Designing a minibinder against a Legionellaceae attachment protein

A proline marks the corner of this binding site, where a strand of the target turns into a short helix, with a longer helix running alongside. The target is the Legionellaceae protein required for attachment to host cells, or possibly one domain of it. All structures and binding outcomes described here came from computational prediction, not from measurement.

Target sequence: MTSNQHATWVLITDSNDCRIYQYIKKPHQLTLIKEIKHPENKLRDTDLTSDKPGHYGTSSSARGAFSQQTDPKEIKIEDFSRSIAKELDSDRNTNAYEKLIVIAPPHMNGLLFQHINKHVKELITHNIEKDLLHLKEHELLEFLHTHL

Starting binder, 73 residues: SEEEVERMVKEVIRKVKEEGKVILKRSLRAQAFAENVAMRAKEEMKKEGYNLRPLAIIDLNKNTITVIFTLEQ

Predicted starting complex, target first:
């Protein structure tokens, strides 16, 4: 247990969801500290019994029926990457982390690096172009232990 | 409650139409409320032909949820 003055953060993201963990080498531990996501990507981990289930009626058909003049998926992903970059810079300004490990598939990785400012980039110690958001926490910890 | 969700949805819609962006920040205890507001506001705006984009930031250290609503063209 130490102060966060030397905190290492692990950011894992795809185009829709971002999780940020604090990583501690001794002992090897991950603690989830932040999530950035679109709420309509409600996952099975969200209990819908208190919401308007089924009557919400937002079947995927309405969302997927659009003809595209501009690629709205790409605009959405780029906006998401900008939001993540802004959050990382805000947290840097409050000294919440000293080192950053980035894990994202290649396209999202490229967009994120396009929008991260140079001050945040200087704190990135590892950049891993993989889609690892599906890993369980212990699998992610093992991956980090092996590759760091 | 449903009544509180309905009031907040209306307020989010009113403000986002006026300002293009609205931020809803609550304690994480109210995560389900904030996510319900986000989903309903998006659906209501869609009926009017608007593309409302909610983004949730869940901060476990501060115990907060922040939903940023942005109106796209």
């Amino acid at each position: 247990m130490t102060s966060n003055q030397h905190a290492t953060w692990v950011l894992i993201t795809d185009s829709n969801d971002c999780r940020i963990y604090q990583y501690i080498k001794k002992p090897h531990q991950l603690t989830l500290i932040k999530e950035i996501k679109h709420p309509e990507n409600k996952l099975r981990d969200t209990d819908l019994t208190s919401d308007k289930p089924g009557h919400y009626g937002t079947s995927s058909s309405a969302r997927g029926a659009f003809s595209q003049q501009t690629d709205p998926k790409e605009i959405k992903i780029e906006d998401f990457s900008r939001s993540i970059a802004k959050e990382l810079d805000s947290d840097r300004n409050t000294n919440a982390y000293e080192k950053l490990i980035v894990i994202a598939p290649p396209h999202m990785n490229g967009l994120l690096f396009q929008h991260i400012n140079k001050h945040v980039k200087e704190l990135i110690t590892h950049n891993i172009e993989k889609d690892l958001l599906h890993l369980k926490e212990h699998e992610l910890l093992e991956f980090l232990h092996t590759h760091l | 409650s449903e009544e509180e969700v309905e009031r907040m949805v209306k307020e989010v819609i009113r403000k986002v139409k006026e300002e293009g962006k609205v931020i809803l920040k609550r304690s994480l205890r109210a995560q389900a409320f904030a996510e319900n507001v986000a989903m309903r506001a998006k659906e209501e705006m869609k009926k009017e032909g608007y593309n409302l984009r909610p983004l949730a930031i869940i901060d476990l250290n501060k115990n907060t949820i922040t939903v940023i609503f942005t109106l796209e063209q």

In the starting model, the binder's second strand paired with the target strand running from L32 to K37, while its second helix lay against the target's P39 and E40. Replacements always refer to the binder, and each variant was built on the best design so far and compared with it.

The first variant made the replacement P54I in the second strand, where proline had packed on the target's P39 and formed a backbone hydrogen bond to H38. It outperformed the start in silico and was kept. Isoleucine only grazed the target's H38, P39 and E40, so the contacts did not explain the gain.

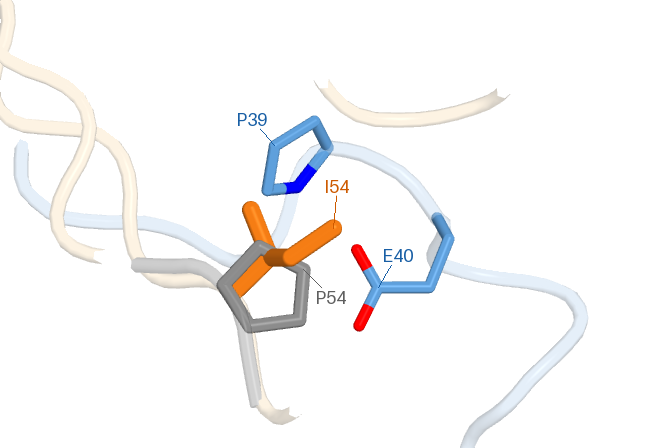
P54I beside the target's P39 and E40, with the old side chain in gray, the new one in orange and target residues in blue. Here and below, any dashes link polar atoms that lie close in one sampled model; only those that persist from model to model count as bonds in the text.

E72K reversed the charge of a loop residue that sat near the target's like-charged D79. The modelled interaction stayed about the same, and the replacement was not kept. Lysine formed a salt bridge with D79, but exposed ion pairs compete with water and may contribute little.

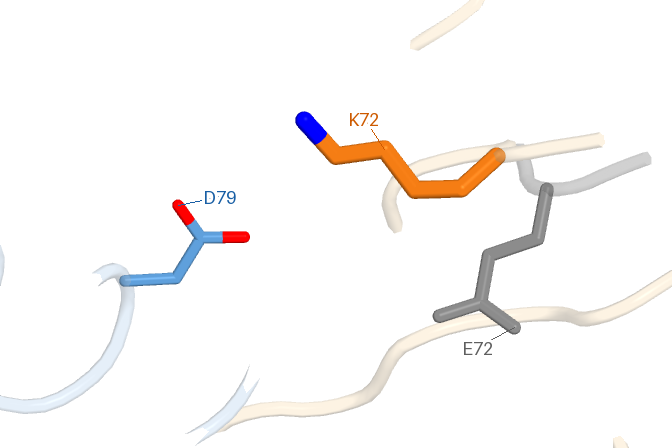
E72K and the target's D79.

I54Y and D59S came together in the second strand, where I54 had brushed the target's H38 to E40 and D59 had formed a salt bridge with its K34. The pair was predicted to destabilize the complex greatly. No reliable binding arrangement emerged, and the bulky ring could not be separated from the lost charge as a cause.

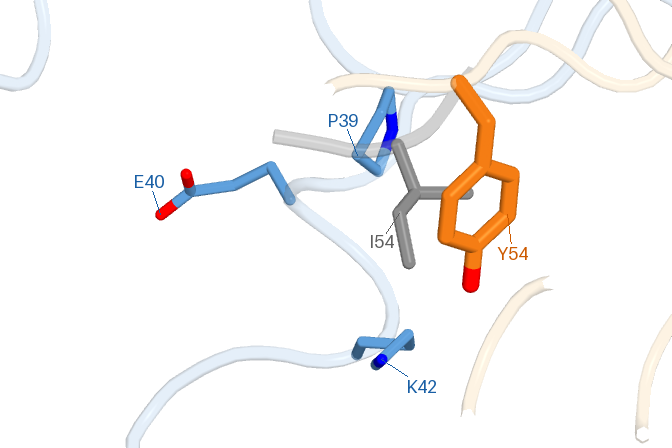
I54Y with the target's P39, E40 and K42.

I57H changed a strand residue that packed against the target's K34, I36 and E87. This variant was far inferior by the score. The model could not place it with confidence, probably because a polar ring is a poor substitute for an aliphatic side chain against I36 and the carbon stems of its charged neighbours.

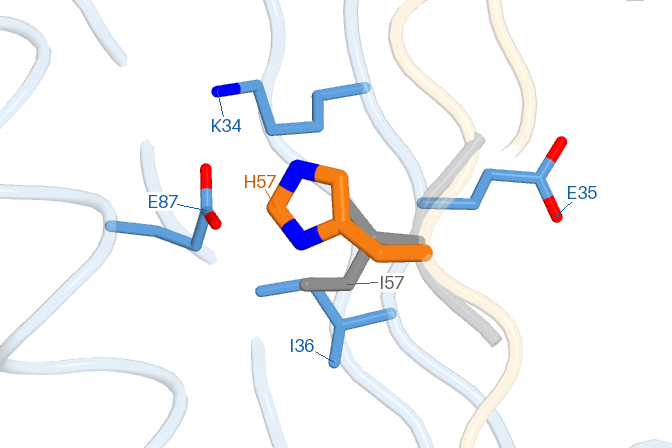
I57H, overlaid on the earlier pose, with the target's K34, E35, I36 and E87.

The next variant combined M39I, in the second helix, with N61M, in the loop after the second strand. M39 had only skimmed the target's E40 and L43, while N61 rested on its I33. The modelled interaction became much stronger, and both replacements were carried forward. I39 packed on the target's P39 and L43, and M61 remained on I33. The binder's A38 also settled on P39, and its E35 gained a salt bridge with the target's K42. Better hydrophobic packing at both ends of the site was a likely reason, though neither replacement was tested alone.

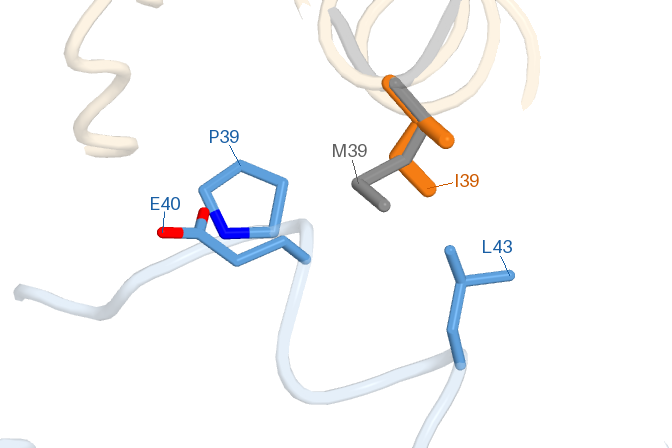
M39I with the target's P39, E40 and L43, the old binder overlaid on the new pose.

K10E reversed a charge in the first helix, at a position with no lasting target contact. Predicted binding was essentially unchanged, and K10 stayed. The glutamate was equally out of the target's reach.

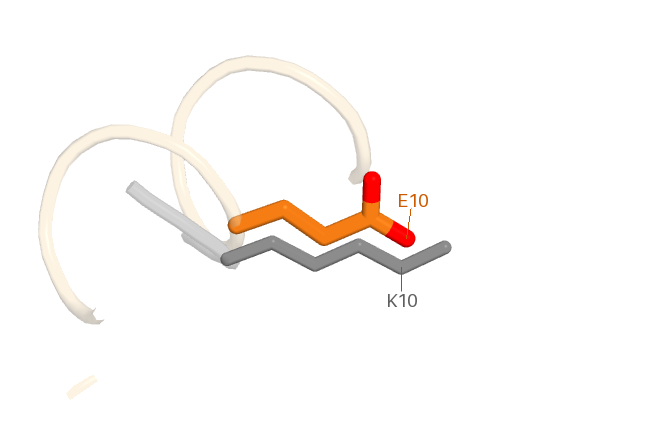
K10E, with no target residue near enough to draw.

K42H and K46R in the second helix were tried with L55F in the strand and E72F in the loop. The binder's K42 had packed on the target's E40, K46 had no stable contact, L55 lay against I36, H38 and F80, and E72 grazed I75. The combination underperformed badly in silico. H42 stayed on E40, R46 remained free, and F72 packed on I75. F55 kept H38 and F80 but traded I36 for D79 and S83. The ring may have fitted poorly beside the target strand, although any of the replacements could have contributed.

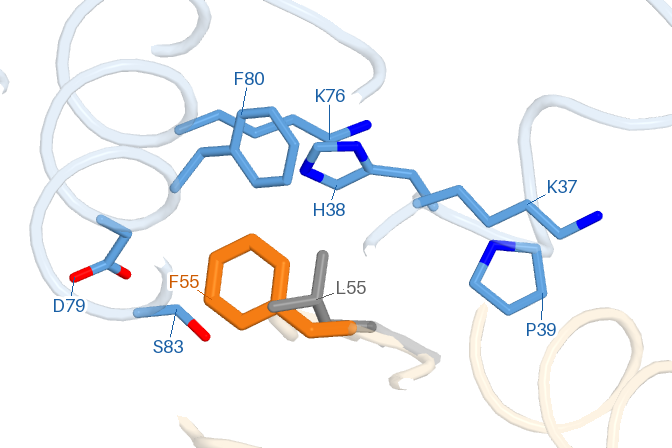
L55F among the target's K37, H38, P39, K76, D79, F80 and S83.

N51D and E72K altered two loop residues, the first without a regular partner and the second just reaching the target's I75. By the score the variant was about level, and it was set aside. D51 found no partner, while K72 again bridged to the target's D79 with no evident benefit.

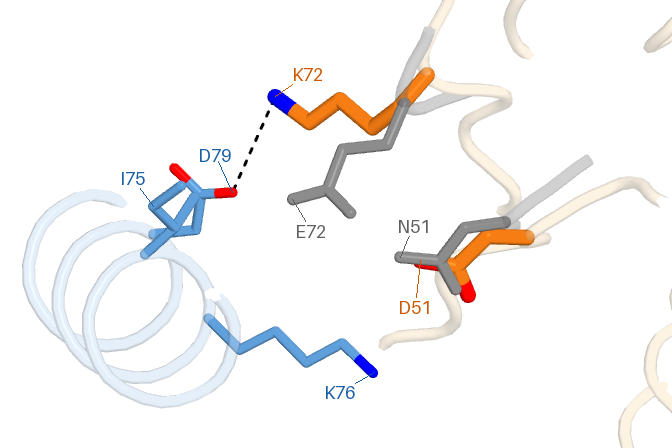
E72K and N51D, with the target's I75, K76 and D79.

Q31E, in the second helix, was paired with D59W. Q31 had lightly touched the target's K37, and D59 had both packed and formed a salt bridge with K34. The modelled interaction weakened sharply. With no dependable complex to inspect, one could only suspect that tryptophan was too large for this end of the strand.

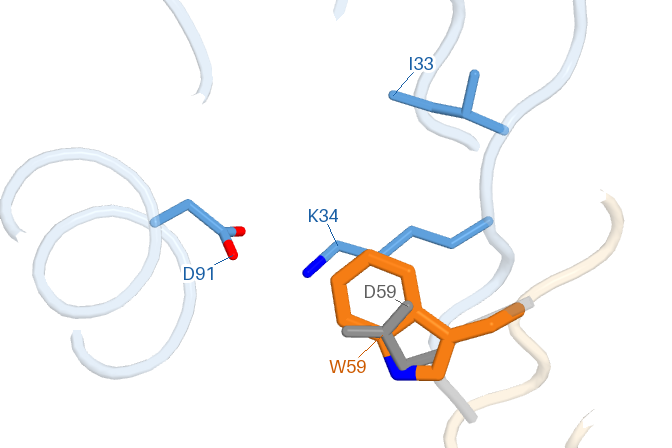
D59W with the target's I33, K34 and D91.

Another variant brought together E19K in the first helix, I54G, D59N and E72K. E19 had no consistent contact, I54 by now packed on the target's P39 and E40, D59 paired with K34, and E72 grazed I75. The set was predicted to stabilize the complex, and all four were retained. G54 made a backbone hydrogen bond to the target's E40 and K72 bridged to D79, while N59 only brushed I33 and K34 and K19 stayed clear. The binder's E35 gained packing on P39 and its R53 on H38, although its I58 lost packing on K37. Glycine may have let the backbone approach more closely, but its contribution was not isolated.

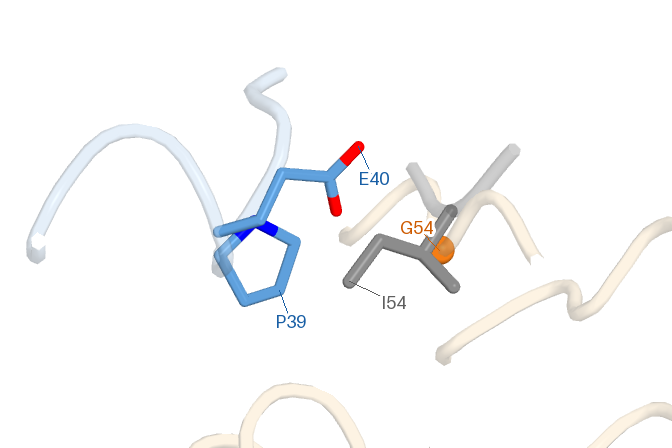
I54G beside the target's P39 and E40.

E35H replaced the binder's second-helix glutamate, which formed a salt bridge with the target's K37 and packed on P39. The result was far inferior by the score. The binder adopted a different pose, with H35 hydrogen bonded to the target's E129. This suggested that the acidic side chain had helped hold the helix in place.

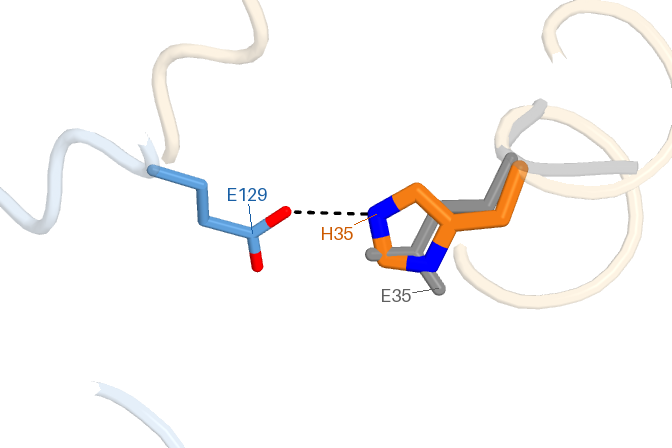
E35H with the target's E129, the old binder overlaid on the new pose.

I58F enlarged a strand residue that packed on the target's E35 and shared backbone hydrogen bonding with it. Large destabilization was predicted. F58 preserved those contacts and added packing on K37, but the binder's E35 lost both K37 and P39, and its I39 also left P39. The ring probably crowded the helix away from its partners.

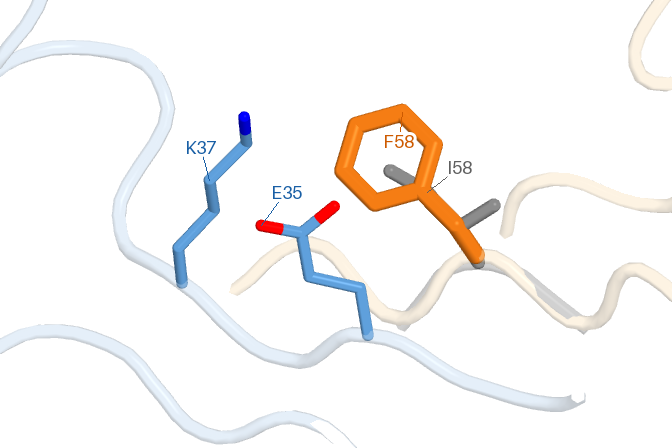
I58F with the target's E35 and K37.

R53Q, G54P and N59D in the strand were combined with K72Q. R53 had packed on the target's H38 and K76 and, like K72, bridged to D79. G54 had bonded to E40, and N59 had skimmed I33 and K34. In silico, this variant underperformed by a wide margin. The pose changed, leaving Q53 grazing the target's K130, D59 on H126, and P54 and Q72 without steady partners. Removing both positive charges near D79 may have mattered, as may stiffening the backbone at position 54.

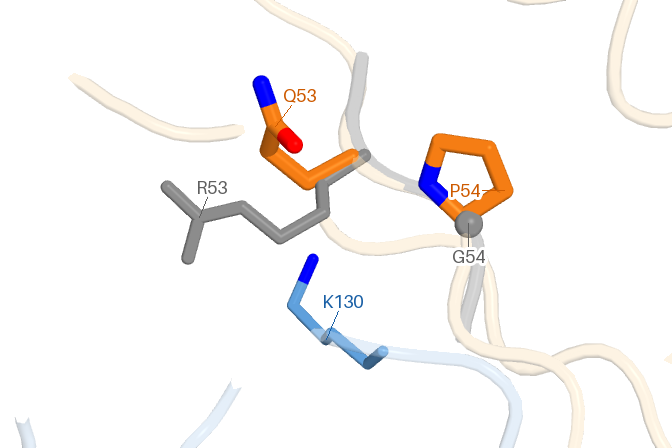
R53Q and G54P with the target's K130, the old binder overlaid on the new pose.

E44K, in the second helix, came with G54P, M61K and K72L. E44 had no persistent contact, whereas G54 bonded to the target's E40, M61 covered I33 and K72 paired with D79. The modelled interaction grew much weaker. No trustworthy arrangement was found. Proline's lack of a backbone NH and a new charge beside I33 were both plausible causes.

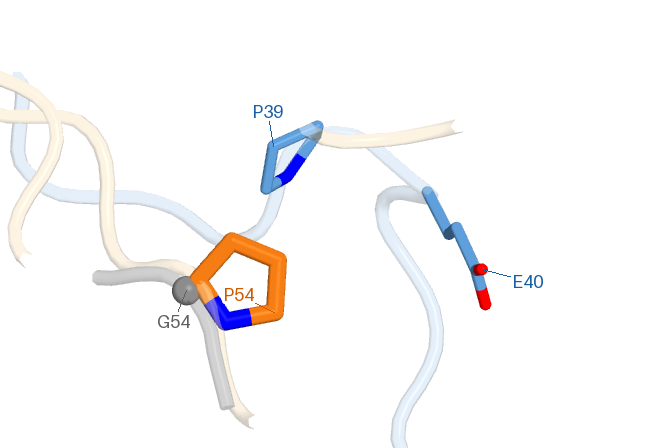
G54P beside the target's P39 and E40.

L55I moved the branch point of the strand leucine that packed on the target's I36, H38 and F80. It underperformed in silico. Isoleucine touched H38 and S83 but no longer packed on I36 or F80, and the binder's R53 and I57 lost packing on H38 and K34, respectively. Since the two side chains are the same size, shape was the likely difference.

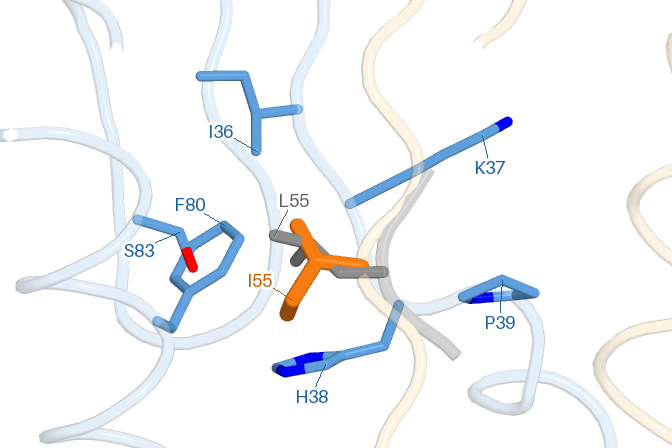
L55I among the target's I36, K37, H38, P39, F80 and S83.

K21W, in the first strand, was joined by G54K, I58N and N59V. K21 had sat near the target's like-charged K86, G54 bonded to E40, I58 paired with E35, and N59 brushed I33 and K34. Together they were predicted to destabilize the complex severely. The model gave no credible placement, so any relief of repulsion at K86 could not be judged separately from the changes to the pairing strand.

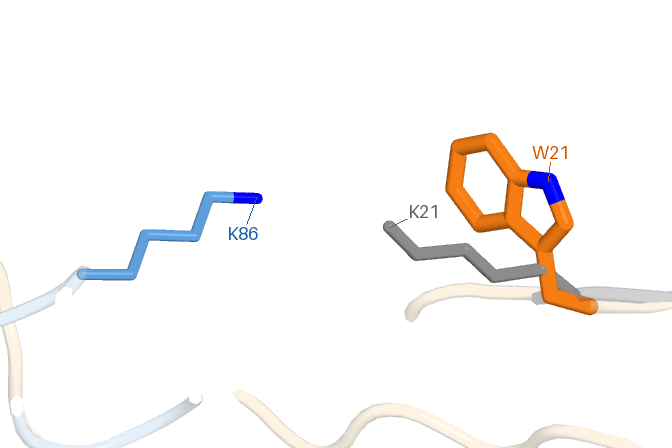
K21W, overlaid on the earlier pose, with the target's K86.

The best design overall carried E19K, M39I, P54G, D59N, N61M and E72K. It was far superior to the start by the score, and its interface was predicted with confidence.

Final binder: SEEEVERMVKEVIRKVKEKGKVILKRSLRAQAFAENVAIRAKEEMKKEGYNLRGLAIINLMKNTITVIFTLKQ

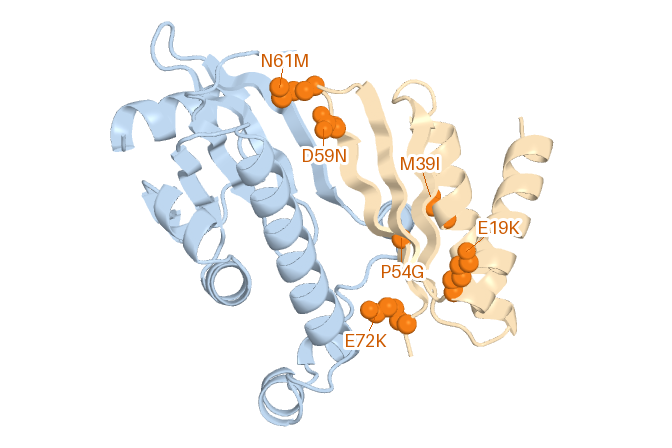
The final complex, with the target in pale blue, the binder in pale orange and side chains that differ from the start as orange spheres.

The predictions favor a binder that pairs with the target's strand, using the backbone of positions 56, 58 and 60 to bond with the target's K37, E35 and I33. Along that strand they favor well-fitted aliphatic side chains: leucine at 55 against the target's I36 and F80, isoleucine at 57 against I36, and isoleucine at 58 over E35. In the helix, they favor glutamate at 35 facing the target's K37. Isoleucine at 39 against the target's P39 and L43, methionine at 61 on I33, and glycine at 54 near E40 were also favored, though only in combinations. Arginine at 53 complemented the target's D79, while lysine at 72 alone made little difference, and the salt bridge from 59 to the target's K34 was dispensable in the best design. The predictions argue against histidine at 35 or 57, phenylalanine at 58 and isoleucine at 55, and, less certainly, against aromatic rings at 54, 55 or 59.